A helical minibinder against a Paenibacillus pentapeptide repeat protein

The starting design was a 63-residue minibinder that laid two helices against loops of its target, a pentapeptide repeat-containing protein from Paenibacillus. All structures and outcomes here were computed, and none was confirmed by experiment.

Target sequence: MLQDKEITVNELLGYIRSGQKNFCRIEVLDIGEVKGEVCDDIVFKECGMAVDFSGSSFRNAKFIDCNIKTCSFKNTDLTNAEFIGNGVCSVEFYNAQIEGILFQNNYWHGFELTQEDIMRMVREEFYVE

Starting binder: SQEEINKIVNGTADLIKELLNAKSPKEREKYAKELAMSLILMAERPEAEEMIEKLIKKVKEMQ

Computed backbone of the complex, before any changes:
């Protein structure tokens, strides 16, 4: 378990590629990309990040009590992922695979988002055009 | 609940602040889209009148 650290996105990528699965109270200080990576079964608890995860796999992953404002999950595999207790302002979900996703107590500018709301975000039907 | 109402009103007020402080046309468009959606969701709530009244008061305080 990696915990109680401030790291860069490049360090995060290195940890993910080395097989680190559990991250607790990690702050990713810069904005960056972790695209097309295999992040299955990863657990982020009480973490903060603004990362572009587009095209990555997050099967069975957990995001618990995190601040993930402005992260992108475009074109990701989120099958059976769990998002519980997160701040999700400006998070993108376009074309994510969300079969079996558990999405509870996630807040977008003070609104608790529902499963229907994330489905709309996946289809690019949440925002007005 | 009042806690839920205040979270929504405060979140929407913060979006207005971000829009007013936007530093580029791209940033302004982003916050405008977020704000527009926030207002739509607020209007769909049974507590909409109370939320709107509270939001208007907060906006007046920004001026």
């Amino acid at each position: 378990m990696l915990q109680d650290k401030e790291i860069t996105v490049n360090e995060l990528l290195g940890y993910i590629r080395s097989g680190q699965k559990n991250f607790c109270r990690i702050e990713v200080l810069d904005i960056g990309e972790v695209k097309g990576e295999v992040c299955d079964d990863i657990v982020f608890k009480e973490c903060g990040m603004a990362v572009d995860f587009s095209g990555s796999s997050f099967r069975n992953a957990k995001f618990i009590d995190c601040n993930i404002k402005t992260c992108s999950f475009k074109n990701t595999d989120l099958t059976n992922a769990e998002f519980i207790g997160n701040g999700v302002c400006s998070v993108e979900f376009y074309n994510a695979q969300i079969e079996g996703i558990l999405f509870q107590n996630n807040y977008w500018h003070g609104f608790e988002l529902t499963q229907e709301d994330i489905m709309r975000m996946v289809r690019e039907e949440f925002y007005v055009e | 609940s009042q806690e839920e109402i205040n979270k929504i009103v405060n979140g929407t007020a913060d979006l207005i602040k971000e829009l007013l402080n936007a530093k580029s046309p791209k940033e302004r468009e982003k916050y405008a889209k977020e704000l527009a959606m926030s207002l739509i969701l607020m209007a769909e709530r049974p507590e909409a009148e109370e939320m709107i009244e509270k939001l208007i008061k907060k906006v007046k305080e920004m001026q």

From the binder's first helix, I8 rested on the target's G110 and F111, and L15 on H109. From the second, E34 hydrogen-bonded to the target's S90, H109 and Y127. The binder's M37, S38 and L41 gathered around the target's W108, with M37 also reaching F126 and Y127, and L41 reaching F111. Below, residues numbered above 63 always belong to the target and the rest to the binder.

The first mutant, L15→F, was predicted to bind far less strongly than the starting design. Leucine in the first helix had leaned on H109, but with phenylalanine no reliable complex emerged. The rigid ring may have been too bulky for that spot.

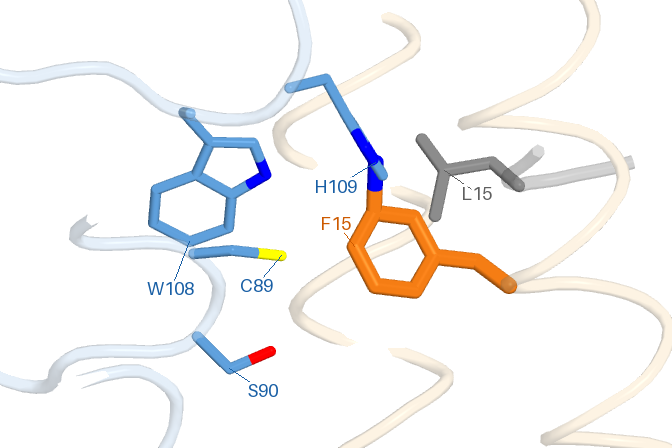
L15→F near the target's W108 and H109, with the old side chain gray, the new one orange and target residues blue. Here and below, any dashes link polar atoms that lie close in one sampled model; the text goes by what most predictions agree on, which may be fewer bonds.

With M37→W and S38→F together, predicted affinity fell steeply. Both sat in the second helix against W108, and the mutant had no dependable placement on the target. Two large rings may have crowded an already aromatic surface, though neither could be blamed individually.

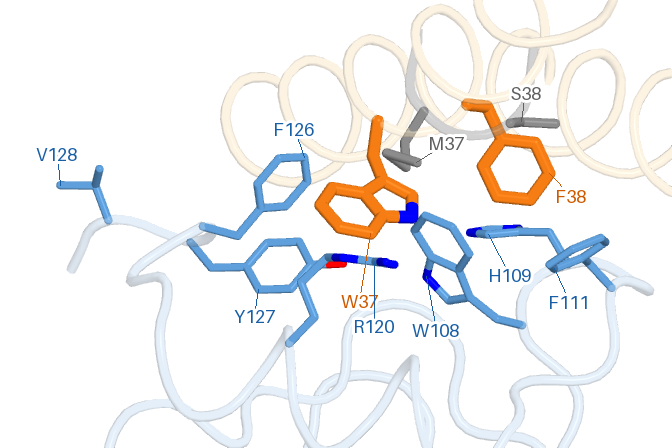
M37→W and S38→F among the target's W108, H109, F126 and Y127.

For E34→L, binding was expected to decrease sharply. Leucine still touched W108 but could make none of glutamate's three hydrogen bonds. The binder shifted, M37 left Y127, and E44 formed a salt bridge with R120. The lost polar network had probably been holding the second helix in register.

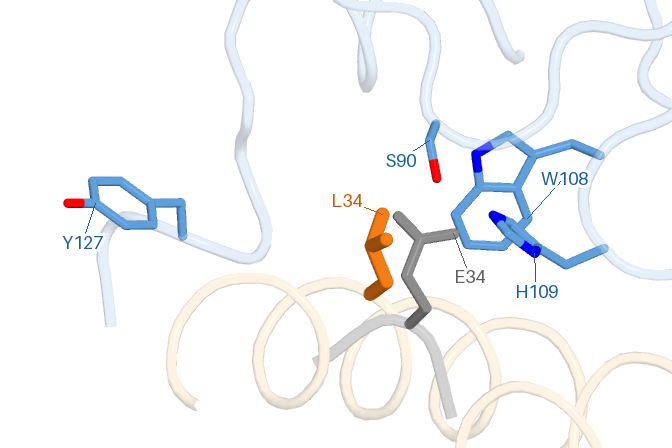
E34→L beside the target's S90, W108, H109 and Y127.

M42→D looked like a long step backward in the prediction. Methionine in the second helix had only grazed F111, yet aspartate left the binder without a credible pose. So light a contact hardly explained this; the charge may have disturbed the binder's own packing.

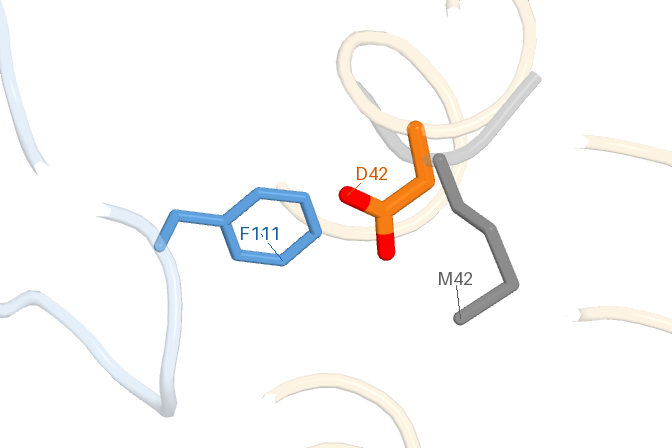
M42→D near the target's F111, with the mutant laid onto the earlier design's pose.

When T12→N was paired with E34→Y, modelled binding went down a long way. Position 12, in the first helix, brushed H109 and F111 with either side chain. Tyrosine lay against S90, W108 and F126 without glutamate's hydrogen bonds, and the binder shifted again. The resemblance to E34→L pointed toward position 34, although T12→N may have contributed.

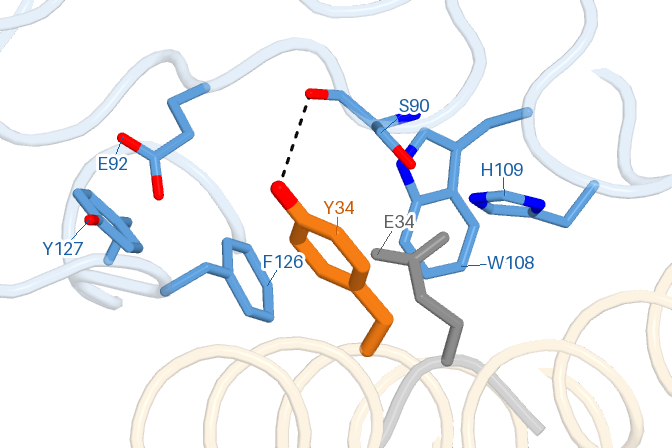
E34→Y among the target's S90, W108, H109, F126 and Y127.

With L15→N, the binder was predicted to hold the target about as before. Asparagine kept the contact with H109, and E34 gained a hydrogen bond to the S90 backbone. Set beside the phenylalanine result, this suggested that size mattered more here than hydrophobicity. Leucine stayed.

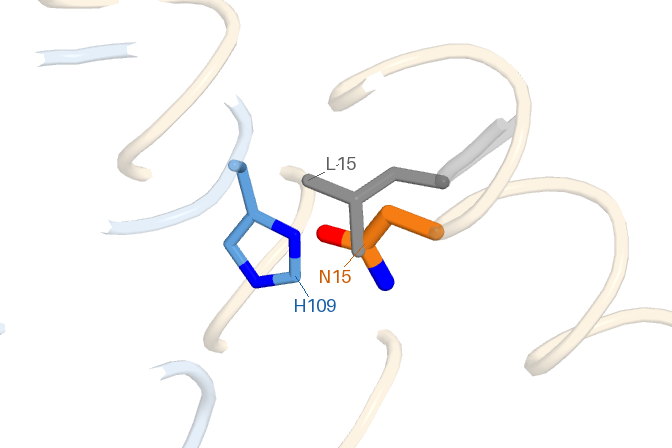
L15→N next to the target's H109.

The mutant combining K7→R and S38→N was predicted to bind more strongly than the starting design. In the first helix, lysine had only skimmed the target, whereas arginine lay against Y107 and G110 and hydrogen-bonded to the G110 backbone. Asparagine kept serine's contact with W108 and added a hydrogen bond to the H109 backbone. Exposed loop backbone offers good partners for such donors, though the credit could not be divided. This became the best design so far.

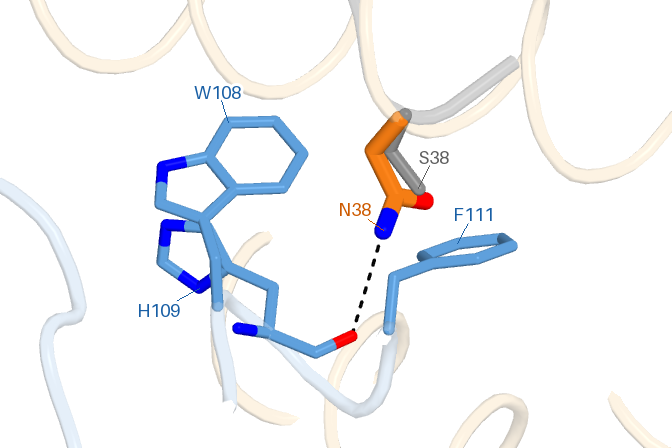
S38→N beside the target's W108, H109 and F111.

For L41→R, predicted affinity fell below that of the best design so far. Leucine had bridged W108 and F111; arginine kept only F111 and brought its positive charge close to R120. K26, K30 and K33 picked up contacts, but M37 lost F126 and N38 lost its packing against W108. Poorer coverage of the aromatic rings was a likely cost.

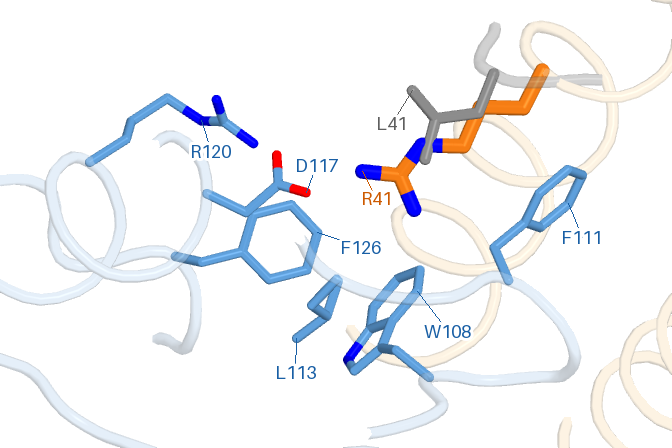
L41→R among the target's W108, F111, D117 and R120.

With K30→Q and M42→I, both in the second helix, binding was expected to decrease greatly. Glutamine settled on Y127, where lysine had made no lasting contact, and isoleucine sat more firmly on F111. Other contacts appeared too, but I8 left G110 and N38 lost its hydrogen bond to the H109 backbone. Those losses may have outweighed the gains, and neither mutation could be singled out.

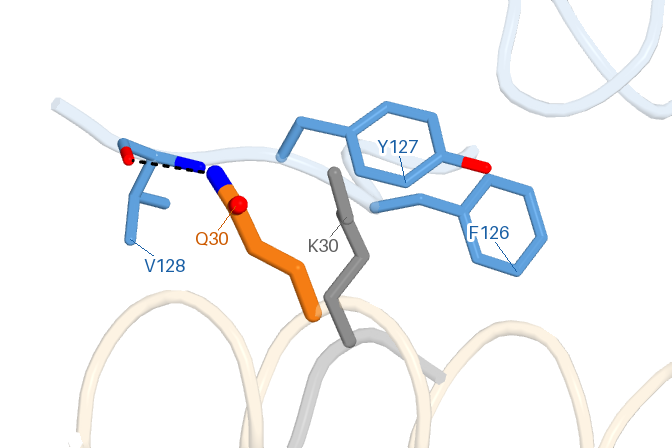
K30→Q near the target's F126, Y127 and V128.

A36→K looked like an improvement in the prediction. Alanine in the second helix had scarcely reached V128, while the longer lysine hydrogen-bonded to the backbone of E129, the target's last residue. A positive side chain plausibly suited that acidic end of the chain. K36 was carried forward with R7 and N38.

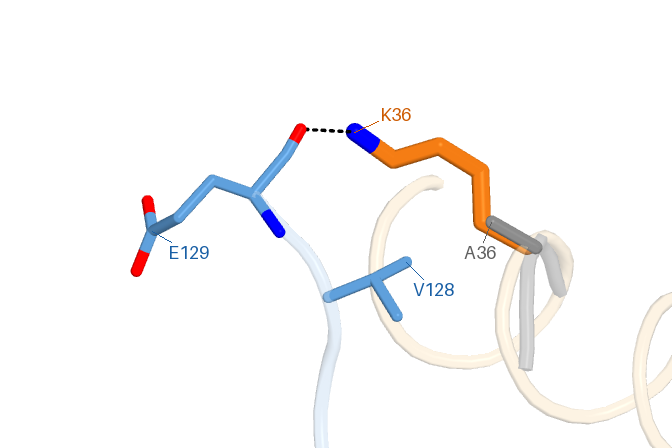
A36→K beside the target's V128 and E129.

When L15→P and L41→N were combined, modelled binding went down drastically. The leucines had covered H109, W108 and F111, and without them no trustworthy pose was found. Proline tends to break a helix and asparagine offers aromatic rings little nonpolar surface, so either could have been responsible.

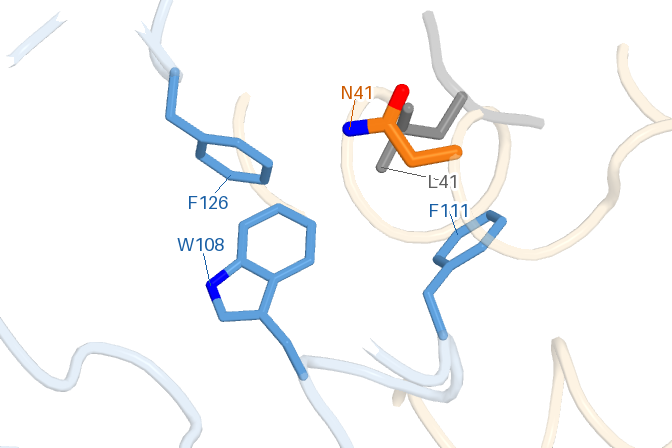
L41→N near the target's W108, F111 and F126, with the mutant laid onto the earlier design's pose.

With L41→R, now on the design carrying K36, the binder was predicted to hold the target more loosely. This time arginine formed a salt bridge with D117, but it again kept F111 and gave up W108. The cost thus appeared with either a like or an opposite charge nearby, which implicated the lost nonpolar packing.

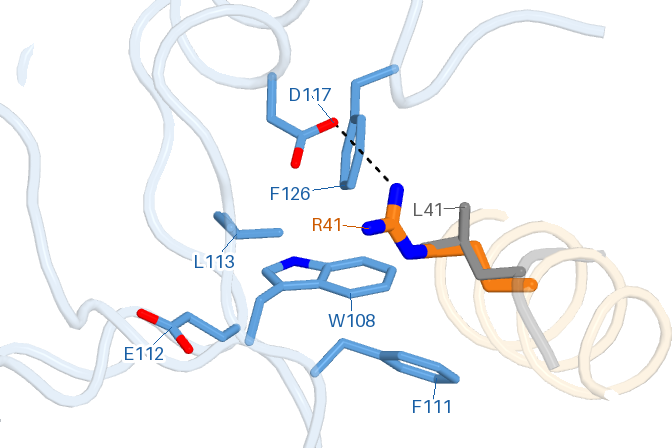
L41→R among the target's W108, F111, L113 and D117.

The R7→W mutant was predicted to bind far less strongly than the best design so far. Arginine had lain against both Y107 and G110, while tryptophan touched only G110. A new contact between I40 and F126 did not compensate. This position may have needed a flexible, positive side chain.

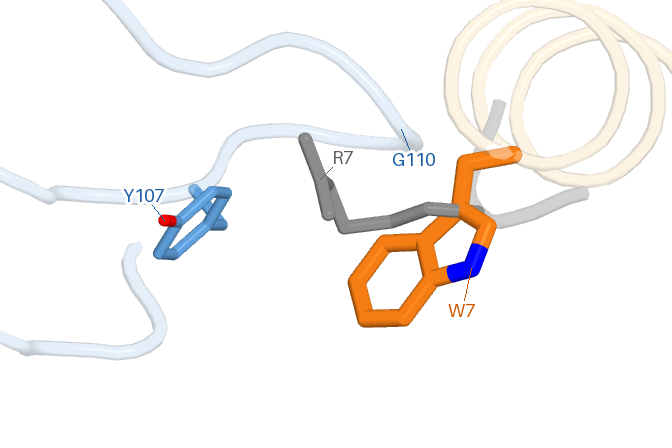
R7→W beside the target's Y107 and G110.

For R7→A with K30→Y, predicted affinity fell sharply. Alanine likewise kept G110 and lost Y107, while tyrosine found Y127. Elsewhere I40 met R120, and E44 came close to the similarly charged D117. The pair removed two positive charges facing an acidic target, which may have mattered, but their effects could not be separated.

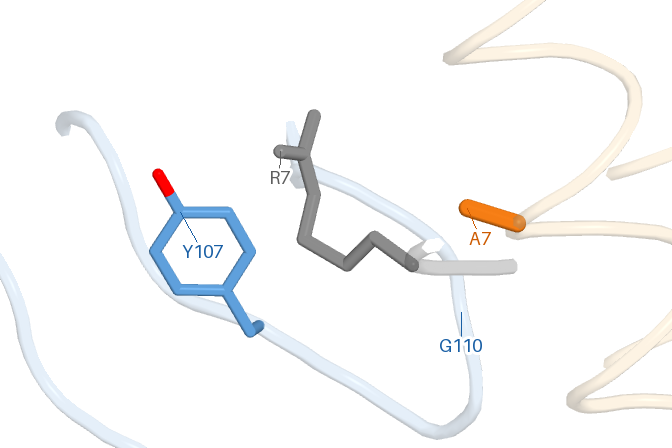
R7→A beside the target's Y107 and G110.

With R45→L, binding was expected to decrease. From a binder loop, arginine had rested on F111, which the shorter leucine only brushed. E34 gained a hydrogen bond to W108, but the lost reach or charge apparently counted for more.

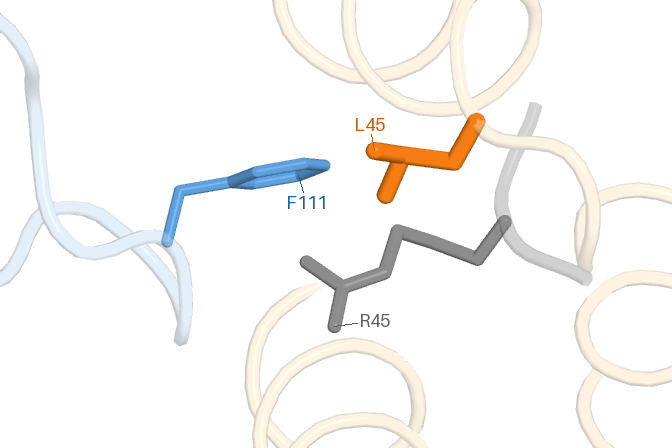
R45→L near the target's F111.

M37→F looked like a step forward in the prediction. Methionine had touched W108, F126 and Y127. Phenylalanine gave up Y127, kept the other two, and added E124 along with R120 and M121 of a target helix. Its ring appeared to fill the space between these residues better, even though R7 lost Y107. This became the best design so far.

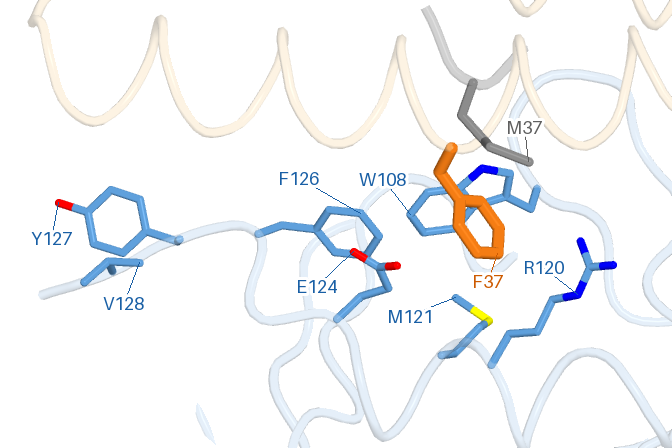
M37→F among the target's W108, R120, M121, E124 and F126.

With I40→Q, modelled binding stayed about where it was. Isoleucine in the second helix had just grazed R120, and glutamine made no consistent contact, so little seemed to be at stake. Isoleucine was retained.

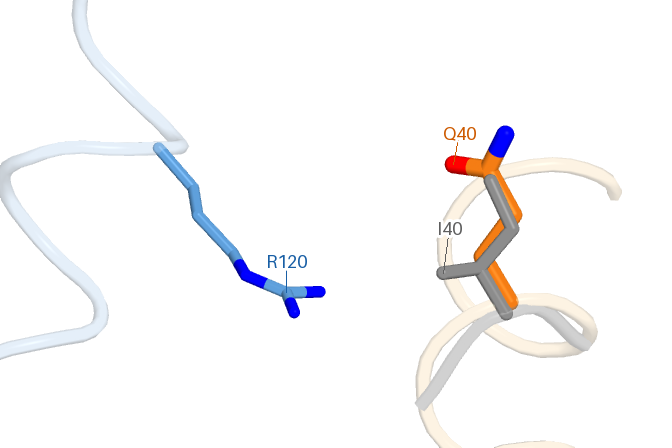
I40→Q near the target's R120.

With K30→F, the binder was predicted to hold the target much more loosely. Lysine by now lay against F126 and Y127, and phenylalanine kept both and added S90, so the contacts did not explain the result. Every mutant that replaced this lysine had fared badly, hinting that its charge or flexibility mattered.

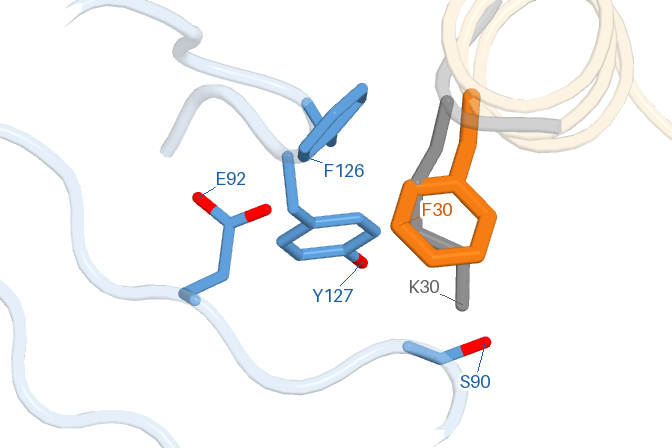
K30→F among the target's S90, E92, F126 and Y127.

The R7→K mutant was predicted to bind about as strongly as the best design so far. Arginine had rested on G110, which lysine only skimmed, but the positive charge was preserved. This hinted that S38→N had supplied much of the earlier paired gain, although the design had changed in between. Arginine stayed.

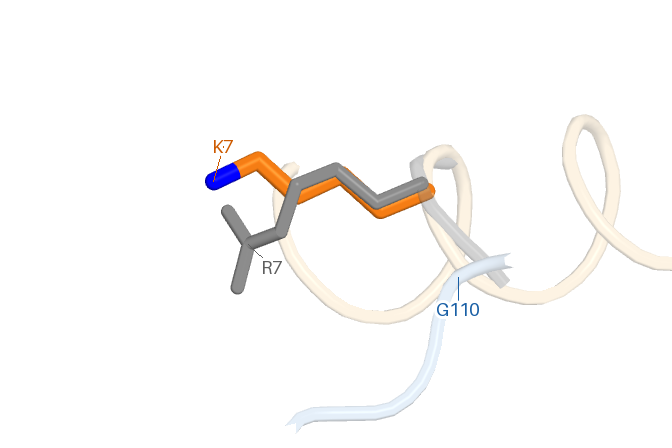
R7→K next to the target's G110.

The best design overall carried K7→R, A36→K, M37→F and S38→N. It was predicted to bind far better than the start, with a confidently modelled interface.

Final binder: SQEEINRIVNGTADLIKELLNAKSPKEREKYAKELKFNLILMAERPEAEEMIEKLIKKVKEMQ

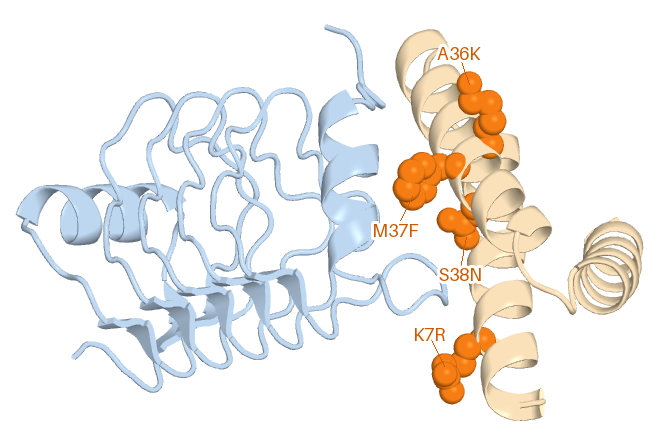
The final complex, with the target pale blue, the binder pale orange and the side chains that differ from the start as orange spheres.

The predictions favored a binder that covered the target's W108, F111 and F126 while hydrogen-bonding to the loops around them. The second helix did most of this, with phenylalanine at 37 and leucine at 41 supplying nonpolar packing. Glutamate at 34 bonded to S90 and H109, and asparagine at 38 to W108 and the H109 backbone. In the final complex, K33 also bonded to the E125 backbone and E44 paired with R120. From the first helix, I8 covered F111, and a medium-sized side chain, leucine or asparagine, sufficed at 15 against H109.

Around that core, the predictions favored long, positive side chains: arginine or lysine at 7, lysine at 30 and 36, and arginine at 45, although the K36 bond to E129 did not persist in the final complex. They disfavored phenylalanine at 15 or 30, tryptophan at 7, arginine at 41, aspartate at 42, and giving up the hydrogen bonds at 34.